# A minibinder against a bacterial MarR-type protein

The target is a bacterial protein containing a MarR-type helix-turn-helix domain. Its binding site is mostly helical, with aromatic and aliphatic side chains lying among lysines and other polar residues.

Target sequence: MTSEERLQKQKELIESLGRYYDKQGFQPIAGRLLGMLIVMDKEMFTFDEIVEELKISKSSASNAIKTLELMHAIEYKTLPGDRKRYFKLKTHDKFALVDDHKYKLQVTLDFLMKVIELKANKNTENAIFLDNMINMLDFFIEKFDDLKKEYLTQNKKEIF

Starting binder, 94 residues: SFFFFFFFNPDVYYFFRKLLISIFEYLLEIKKNKGPNPSVFRSMLSFGLSEASEFLGFDPEFIKELIDLAKENKNLLDKEDFELFFSFFFRRRR

The binder's first helix lies near target Tyr21 and Leu34, its second follows the target from Met136 to Tyr151, and its third reaches from Phe129 across to His101. All structures and binding effects described here are computed, not measured.

Each mutant is compared with the parent sequence, meaning the best design so far. Swaps are carried forward only where stated.

## The second helix and accompanying sites

By the model's reckoning, L19A/P36V is a far weaker binder than the parent sequence. In the parent, binder Leu19 nestles among target Phe140, Lys143, Phe144 and Leu147, while binder Pro36 rests on Asn132. The mutant cannot be placed reliably, so its contacts are unknown.

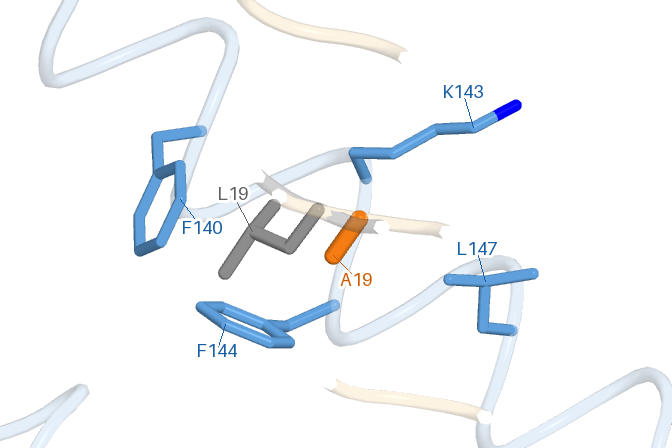
L19A, with the old side chain in gray, the new in orange, and target Phe140, Lys143, Phe144 and Leu147 in blue. Dashes in these pictures mark polar contacts in a single prediction; the text goes by what most predictions agree on, which may be fewer bonds.

Consider F5L/L19Y/I23L, which is predicted to worsen binding. Binder residue 5 keeps target Leu97 but loses His92, residue 19 loses Lys143 and Leu147, and residue 23 loses Phe139. Packing thins at every swapped position, so no single swap can be blamed.

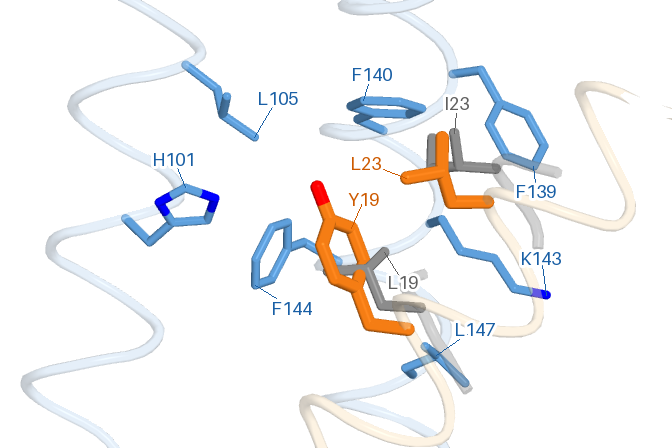
L19Y and I23L beside target Phe139, Phe140, Lys143, Phe144 and Leu147.

L19A, when placed alone in the parent sequence, shifts predicted binding unfavorably. Alanine removes most of the side chain that reached target Phe140 and Leu147, and no dependable complex emerges. The penalty is milder than for L19A/P36V, suggesting that P36V adds a cost there.

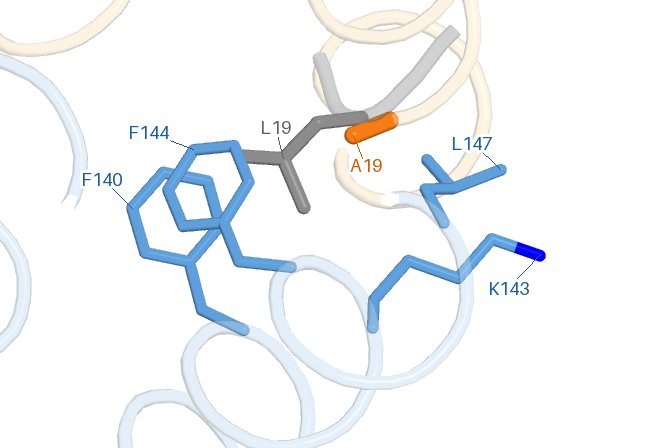
L19A facing target Phe140, Lys143, Phe144 and Leu147.

Should K18R/L19A be adopted, the target is expected to be held more tightly. Binder Arg18 stays on target Leu147 without lysine's salt bridge to Glu150, and Ala19 touches only Phe144. Elsewhere, binder Phe6 and Phe16 gain target Leu97, and Ile23 gains Met136. Adding K18R thus turns an unfavorable swap into a favorable pair, perhaps by letting the helices settle differently, though arginine's own contacts do not explain it. This mutant becomes the parent sequence.

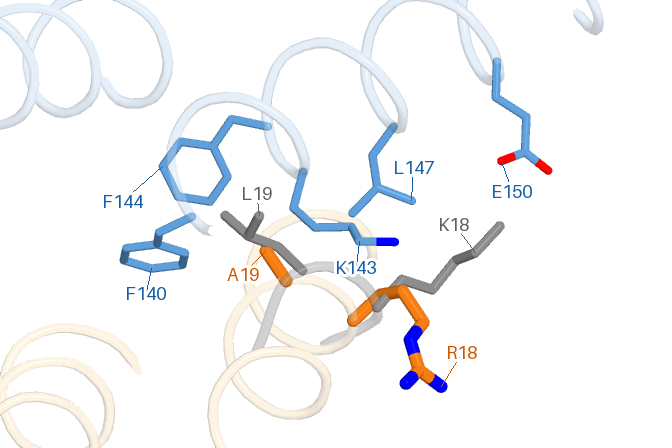
K18R/L19A with target Phe140, Lys143, Phe144, Leu147 and Glu150.

## The second and third helices, around target Phe140 and His101

According to the structural model, F47Y/F58V greatly decreases binding. Binder Phe47 normally lies against target Met133, Met136 and Leu137, whereas Phe58 has no lasting partner. Burying a tyrosine hydroxyl in that oily patch could be costly, but the mutant's placement is uncertain and neither swap is tested alone.

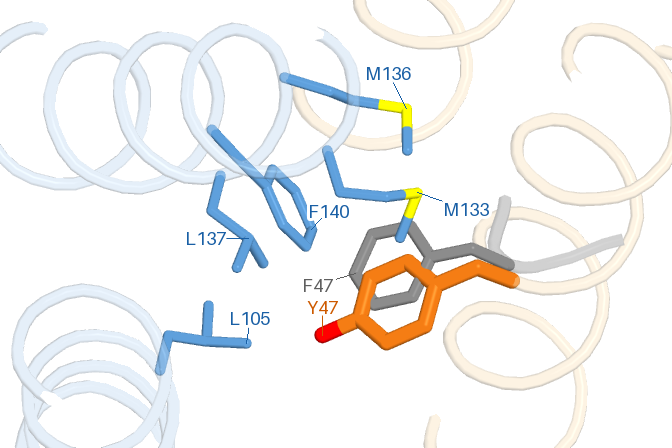
F47Y overlaid on the parent's pose, near target Leu105, Met133, Met136, Leu137 and Phe140.

On evaluation, S22H/I23R/R92Y is predicted to bind far more weakly than the parent sequence. In the parent, binder Ser22 meets target Phe139 and Lys143, Ile23 meets Met136, Phe139 and Phe140, and Arg92 makes no stable contact. A charge at hydrophobic position 23 is a plausible culprit, although there is no trustworthy mutant structure to confirm it.

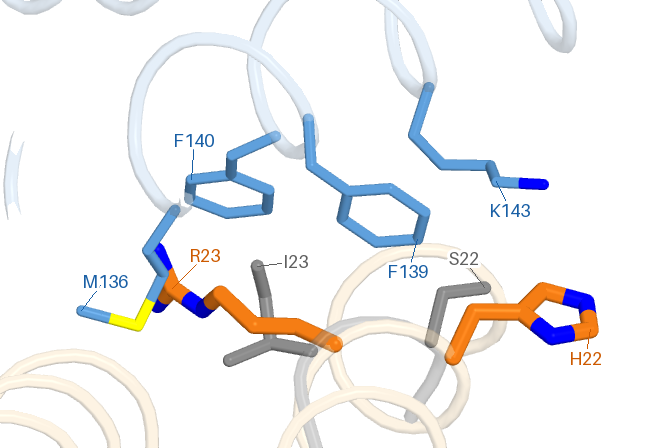
S22H and I23R overlaid on the parent's pose, with target Met136, Phe139, Phe140 and Lys143.

The model reckons A19S a weaker binder than the parent sequence. Serine still touches target Phe144, but binder Ser22 loses target Phe139. The added hydroxyl probably suits these nonpolar surroundings poorly, since a polar group that sheds water needs a hydrogen bond in return.

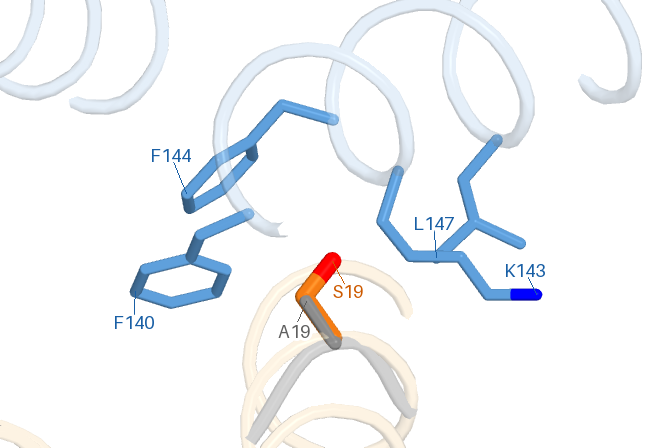
A19S among target Phe140, Lys143, Phe144 and Leu147.

Consider F55I, which tends to worsen binding in the model. Binder Phe55 spans target Leu97 and His101, while isoleucine reaches only His101. Binder Phe6 and Phe16 also lose Leu97, so the ring may support a whole aromatic cluster around that leucine.

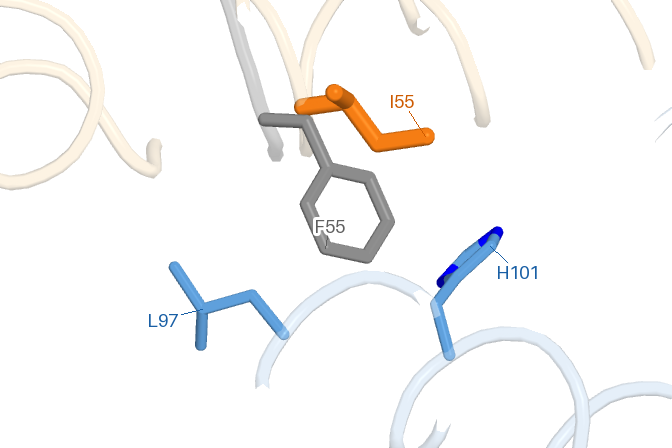
F55I next to target Leu97 and His101.

## The first helix and accompanying sites

F8Q/M44F, when introduced into the parent sequence, shifts computed binding sharply for the worse. Binder Phe8 covers target Leu34, Ile38 and Leu89, and binder Met44 lies on Asn132 and Met136. Glutamine brings polarity to a hydrophobic patch, and phenylalanine replaces a flexible chain with a rigid ring. Either might explain why the model finds no convincing arrangement.

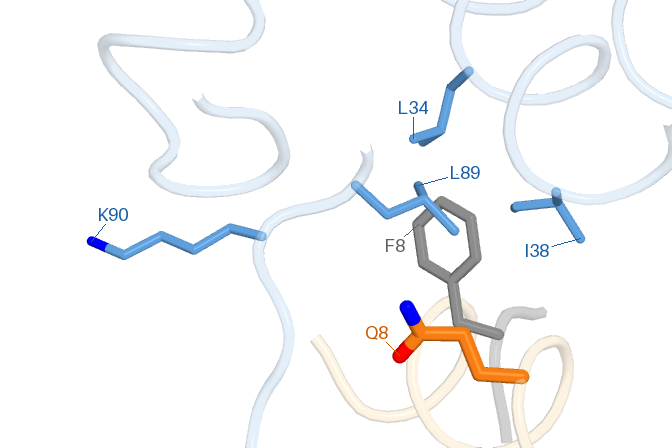
F8Q with target Leu34, Ile38, Leu89 and Lys90.

Should F3W/F58L be adopted, the predicted hold on the target is far weaker. Binder Phe3 contacts target Tyr20, Tyr21 and Gln24; tryptophan keeps only Tyr20, and binder Leu58 merely grazes Gln24. Binder Phe8 also loses Leu34, and Phe55 loses Leu97. The larger ring may displace the first helix, but Phe58 could matter too, as both mutants that replace it fare badly.

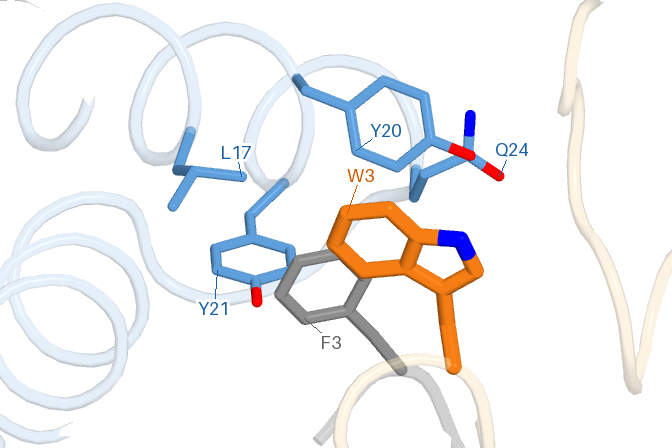
F3W near target Leu17, Tyr20, Tyr21 and Gln24.

## The start of the second helix and the loop before it

According to the structural model, F15I increases binding. Binder Phe15 lies on target Leu147, Lys148 and Tyr151; isoleucine gives up Tyr151 and adds Phe95 and Phe144. Binder Ala19 and Leu20 also pick up target Phe140, suggesting that the compact, branched side chain lets the helix sit closer. F15I joins the parent sequence.

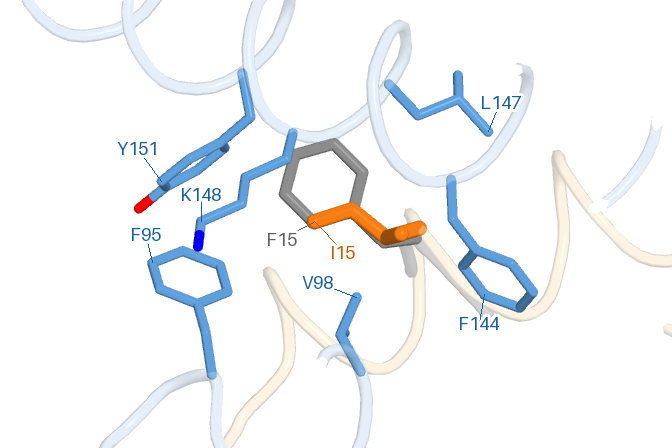
F15I amid target Phe95, Val98, Phe144, Leu147, Lys148 and Tyr151.

Evaluated next, N9Y is expected to bind about as strongly as the parent sequence. Binder Asn9, in a loop, has no consistent target contact, while tyrosine leans on target Lys94. An extra contact need not bring a predicted gain.

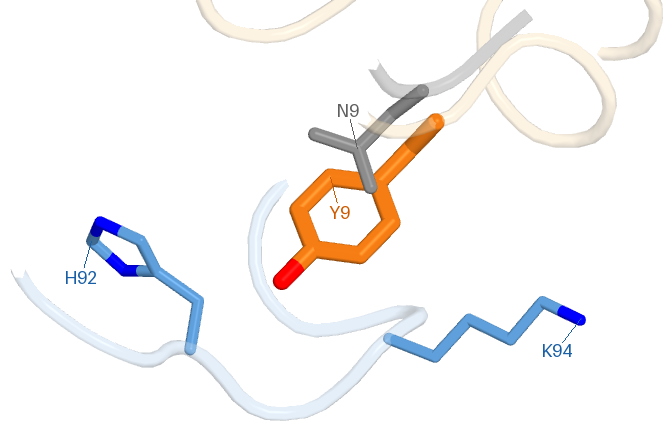
N9Y beside target His92 and Lys94.

By the model's reckoning, N9Y/V40T is about as good a binder as the parent sequence. Tyr9 again reaches target Lys94, and in the binder's third helix Thr40 keeps valine's contacts with Phe129 and Asn132. The similar branched shapes of threonine and valine probably account for the tolerance.

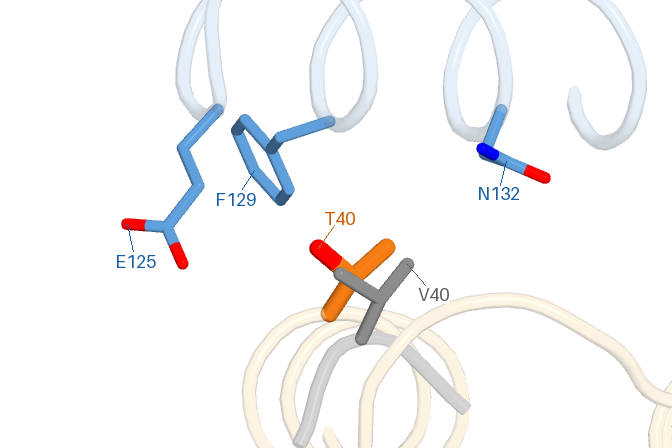
V40T with target Glu125, Phe129 and Asn132.

Consider R18Y, which leaves modelled binding essentially alone. Both side chains rest on target Leu147, so an aromatic ring can apparently stand in for arginine's hydrocarbon stem.

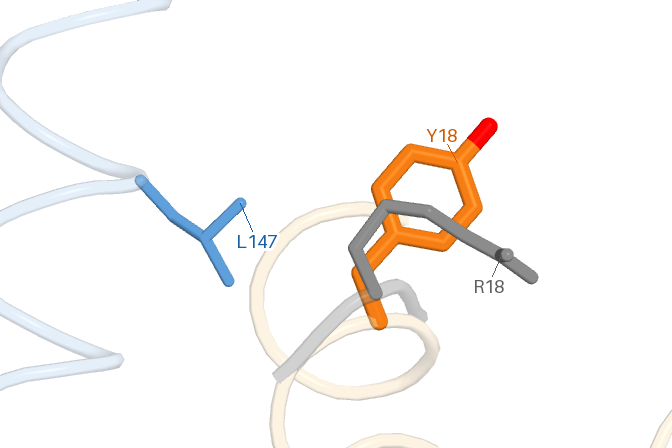
R18Y against target Leu147.

F16Q, when placed in the parent sequence, shifts predicted binding unfavorably. Binder Phe16 sits among target Leu97, Val98, His101 and Phe144. Glutamine keeps Phe144 and hydrogen-bonds to His101 but lets go of Leu97 and Val98. Binder Ile15 gains Val98, while Phe47 loses Phe140. The hydrogen bond seemingly fails to repay the lost hydrophobic packing.

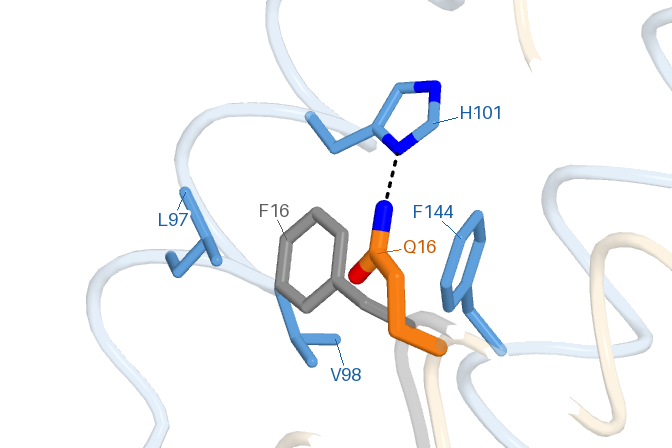
F16Q among target Leu97, Val98, His101 and Phe144.

## Across the binding face

Should F8L/S22A/P60E be adopted, the target is predicted to be held about equally tightly. Binder residue 8 trades target Ile38 for a glancing touch on Leu89, Ala22 keeps Phe139 and Lys143, and residue 60 remains without a regular partner. Binder Arg18 gains a salt bridge to target Glu150. Small losses and gains may cancel.

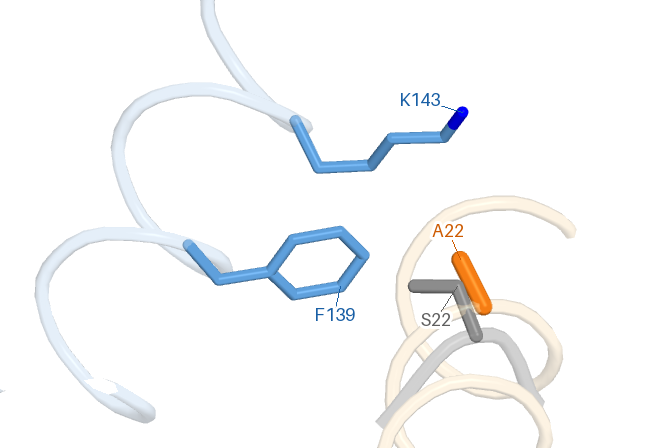
S22A beside target Phe139 and Lys143.

According to the structural model, F16L/Y26F/S39H decreases binding severely. The swaps shrink binder Phe16 at target Leu97 and Val98, strip the hydroxyl from Tyr26 beside Met136 and Phe139, and enlarge Ser39, which only brushes Glu125. The F16Q result makes position 16 a suspect, but with no reliable structure for this mutant, the cause stays open.

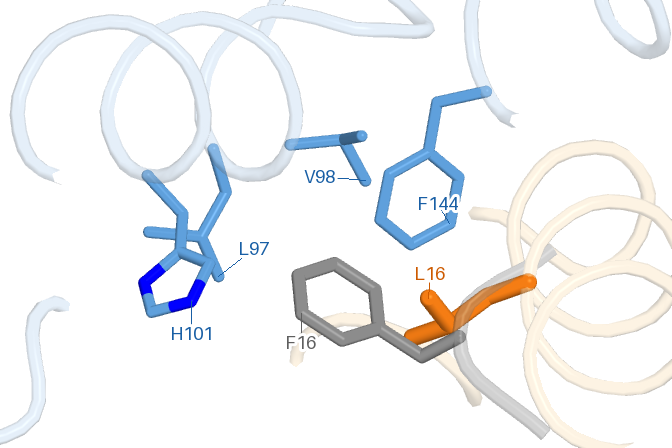
F16L with target Leu97, Val98, His101 and Phe144.

On evaluation, F4W/D11E/I23L is predicted to bind more strongly than the parent sequence. Binder Trp4 keeps target Tyr21 but loses Phe26 and Leu34. Glu11 preserves aspartate's salt bridge to target Lys94 and its packing on Tyr151, loses the hydrogen bond to that tyrosine, and adds packing against Lys94 and Phe95. Leu23 keeps target Met136 and Phe140 but not Phe139, and binder Ala19 loses Phe140. Glutamate's longer reach may help, but the contacts do not clearly explain the gain, and no swap is isolated. All three are carried forward.

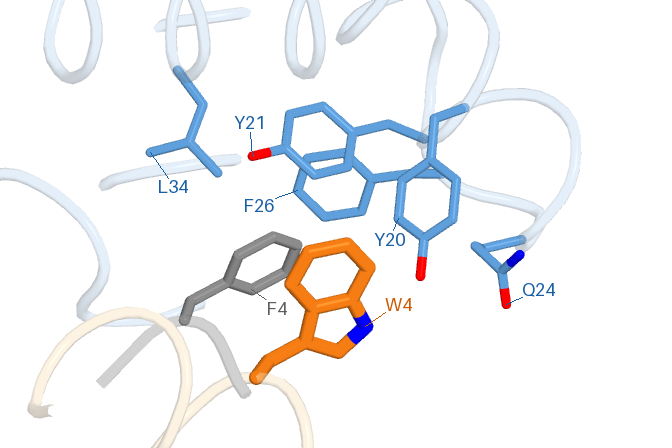
F4W near target Tyr20, Tyr21, Gln24, Phe26 and Leu34.

## The whole interface

The best design overall carries F4W/D11E/F15I/K18R/L19A/I23L. It is predicted to bind far better than the starting binder, and its interface is modelled with confidence.

Final sequence: SFFWFFFFNPEVYYIFRRALISLFEYLLEIKKNKGPNPSVFRSMLSFGLSEASEFLGFDPEFIKELIDLAKENKNLLDKEDFELFFSFFFRRRR

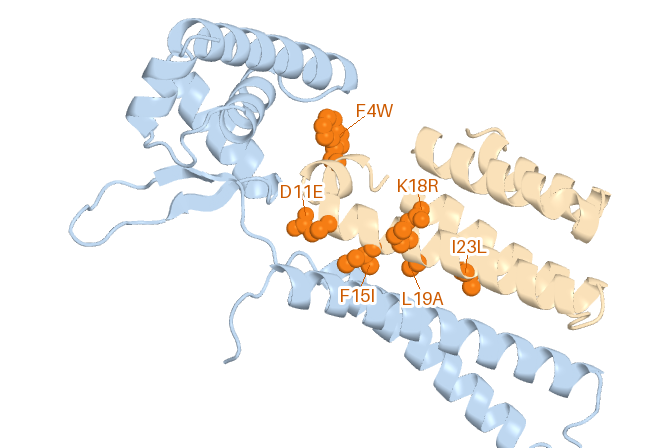
The final complex, with the target in pale blue, the binder in pale orange and the side chains that differ from the start as orange spheres.

The predictions favor a broad hydrophobic face centered on the binder's second helix. They prefer a branched isoleucine at 15, against target Phe95 and Phe144, and a phenylalanine at 16, against Leu97, Val98 and His101. Alanine suits position 19 when paired with arginine or tyrosine at 18, though not with the original lysine. Position 23 carries an aliphatic side chain against target Met136 and Phe140 in every favored design.

On the flanks, those designs keep aromatic rings: the first helix toward target Tyr21 and Leu97, Phe47 against Met136 and Leu137, and Phe55 against His101. Polar pairing is sparse, with binder Glu11 forming a salt bridge to target Lys94 and binder Glu51 a hydrogen bond to His101. Positions 9 and 40 tolerate the swaps tried.

The predictions argue most directly against serine at 19, glutamine at 16 and isoleucine at 55. Less certainly, because the swaps come in combination, they discourage added polarity at 8, 23 and 47, extra bulk at 3 and 44, and the replacement of binder Pro36 or Phe58.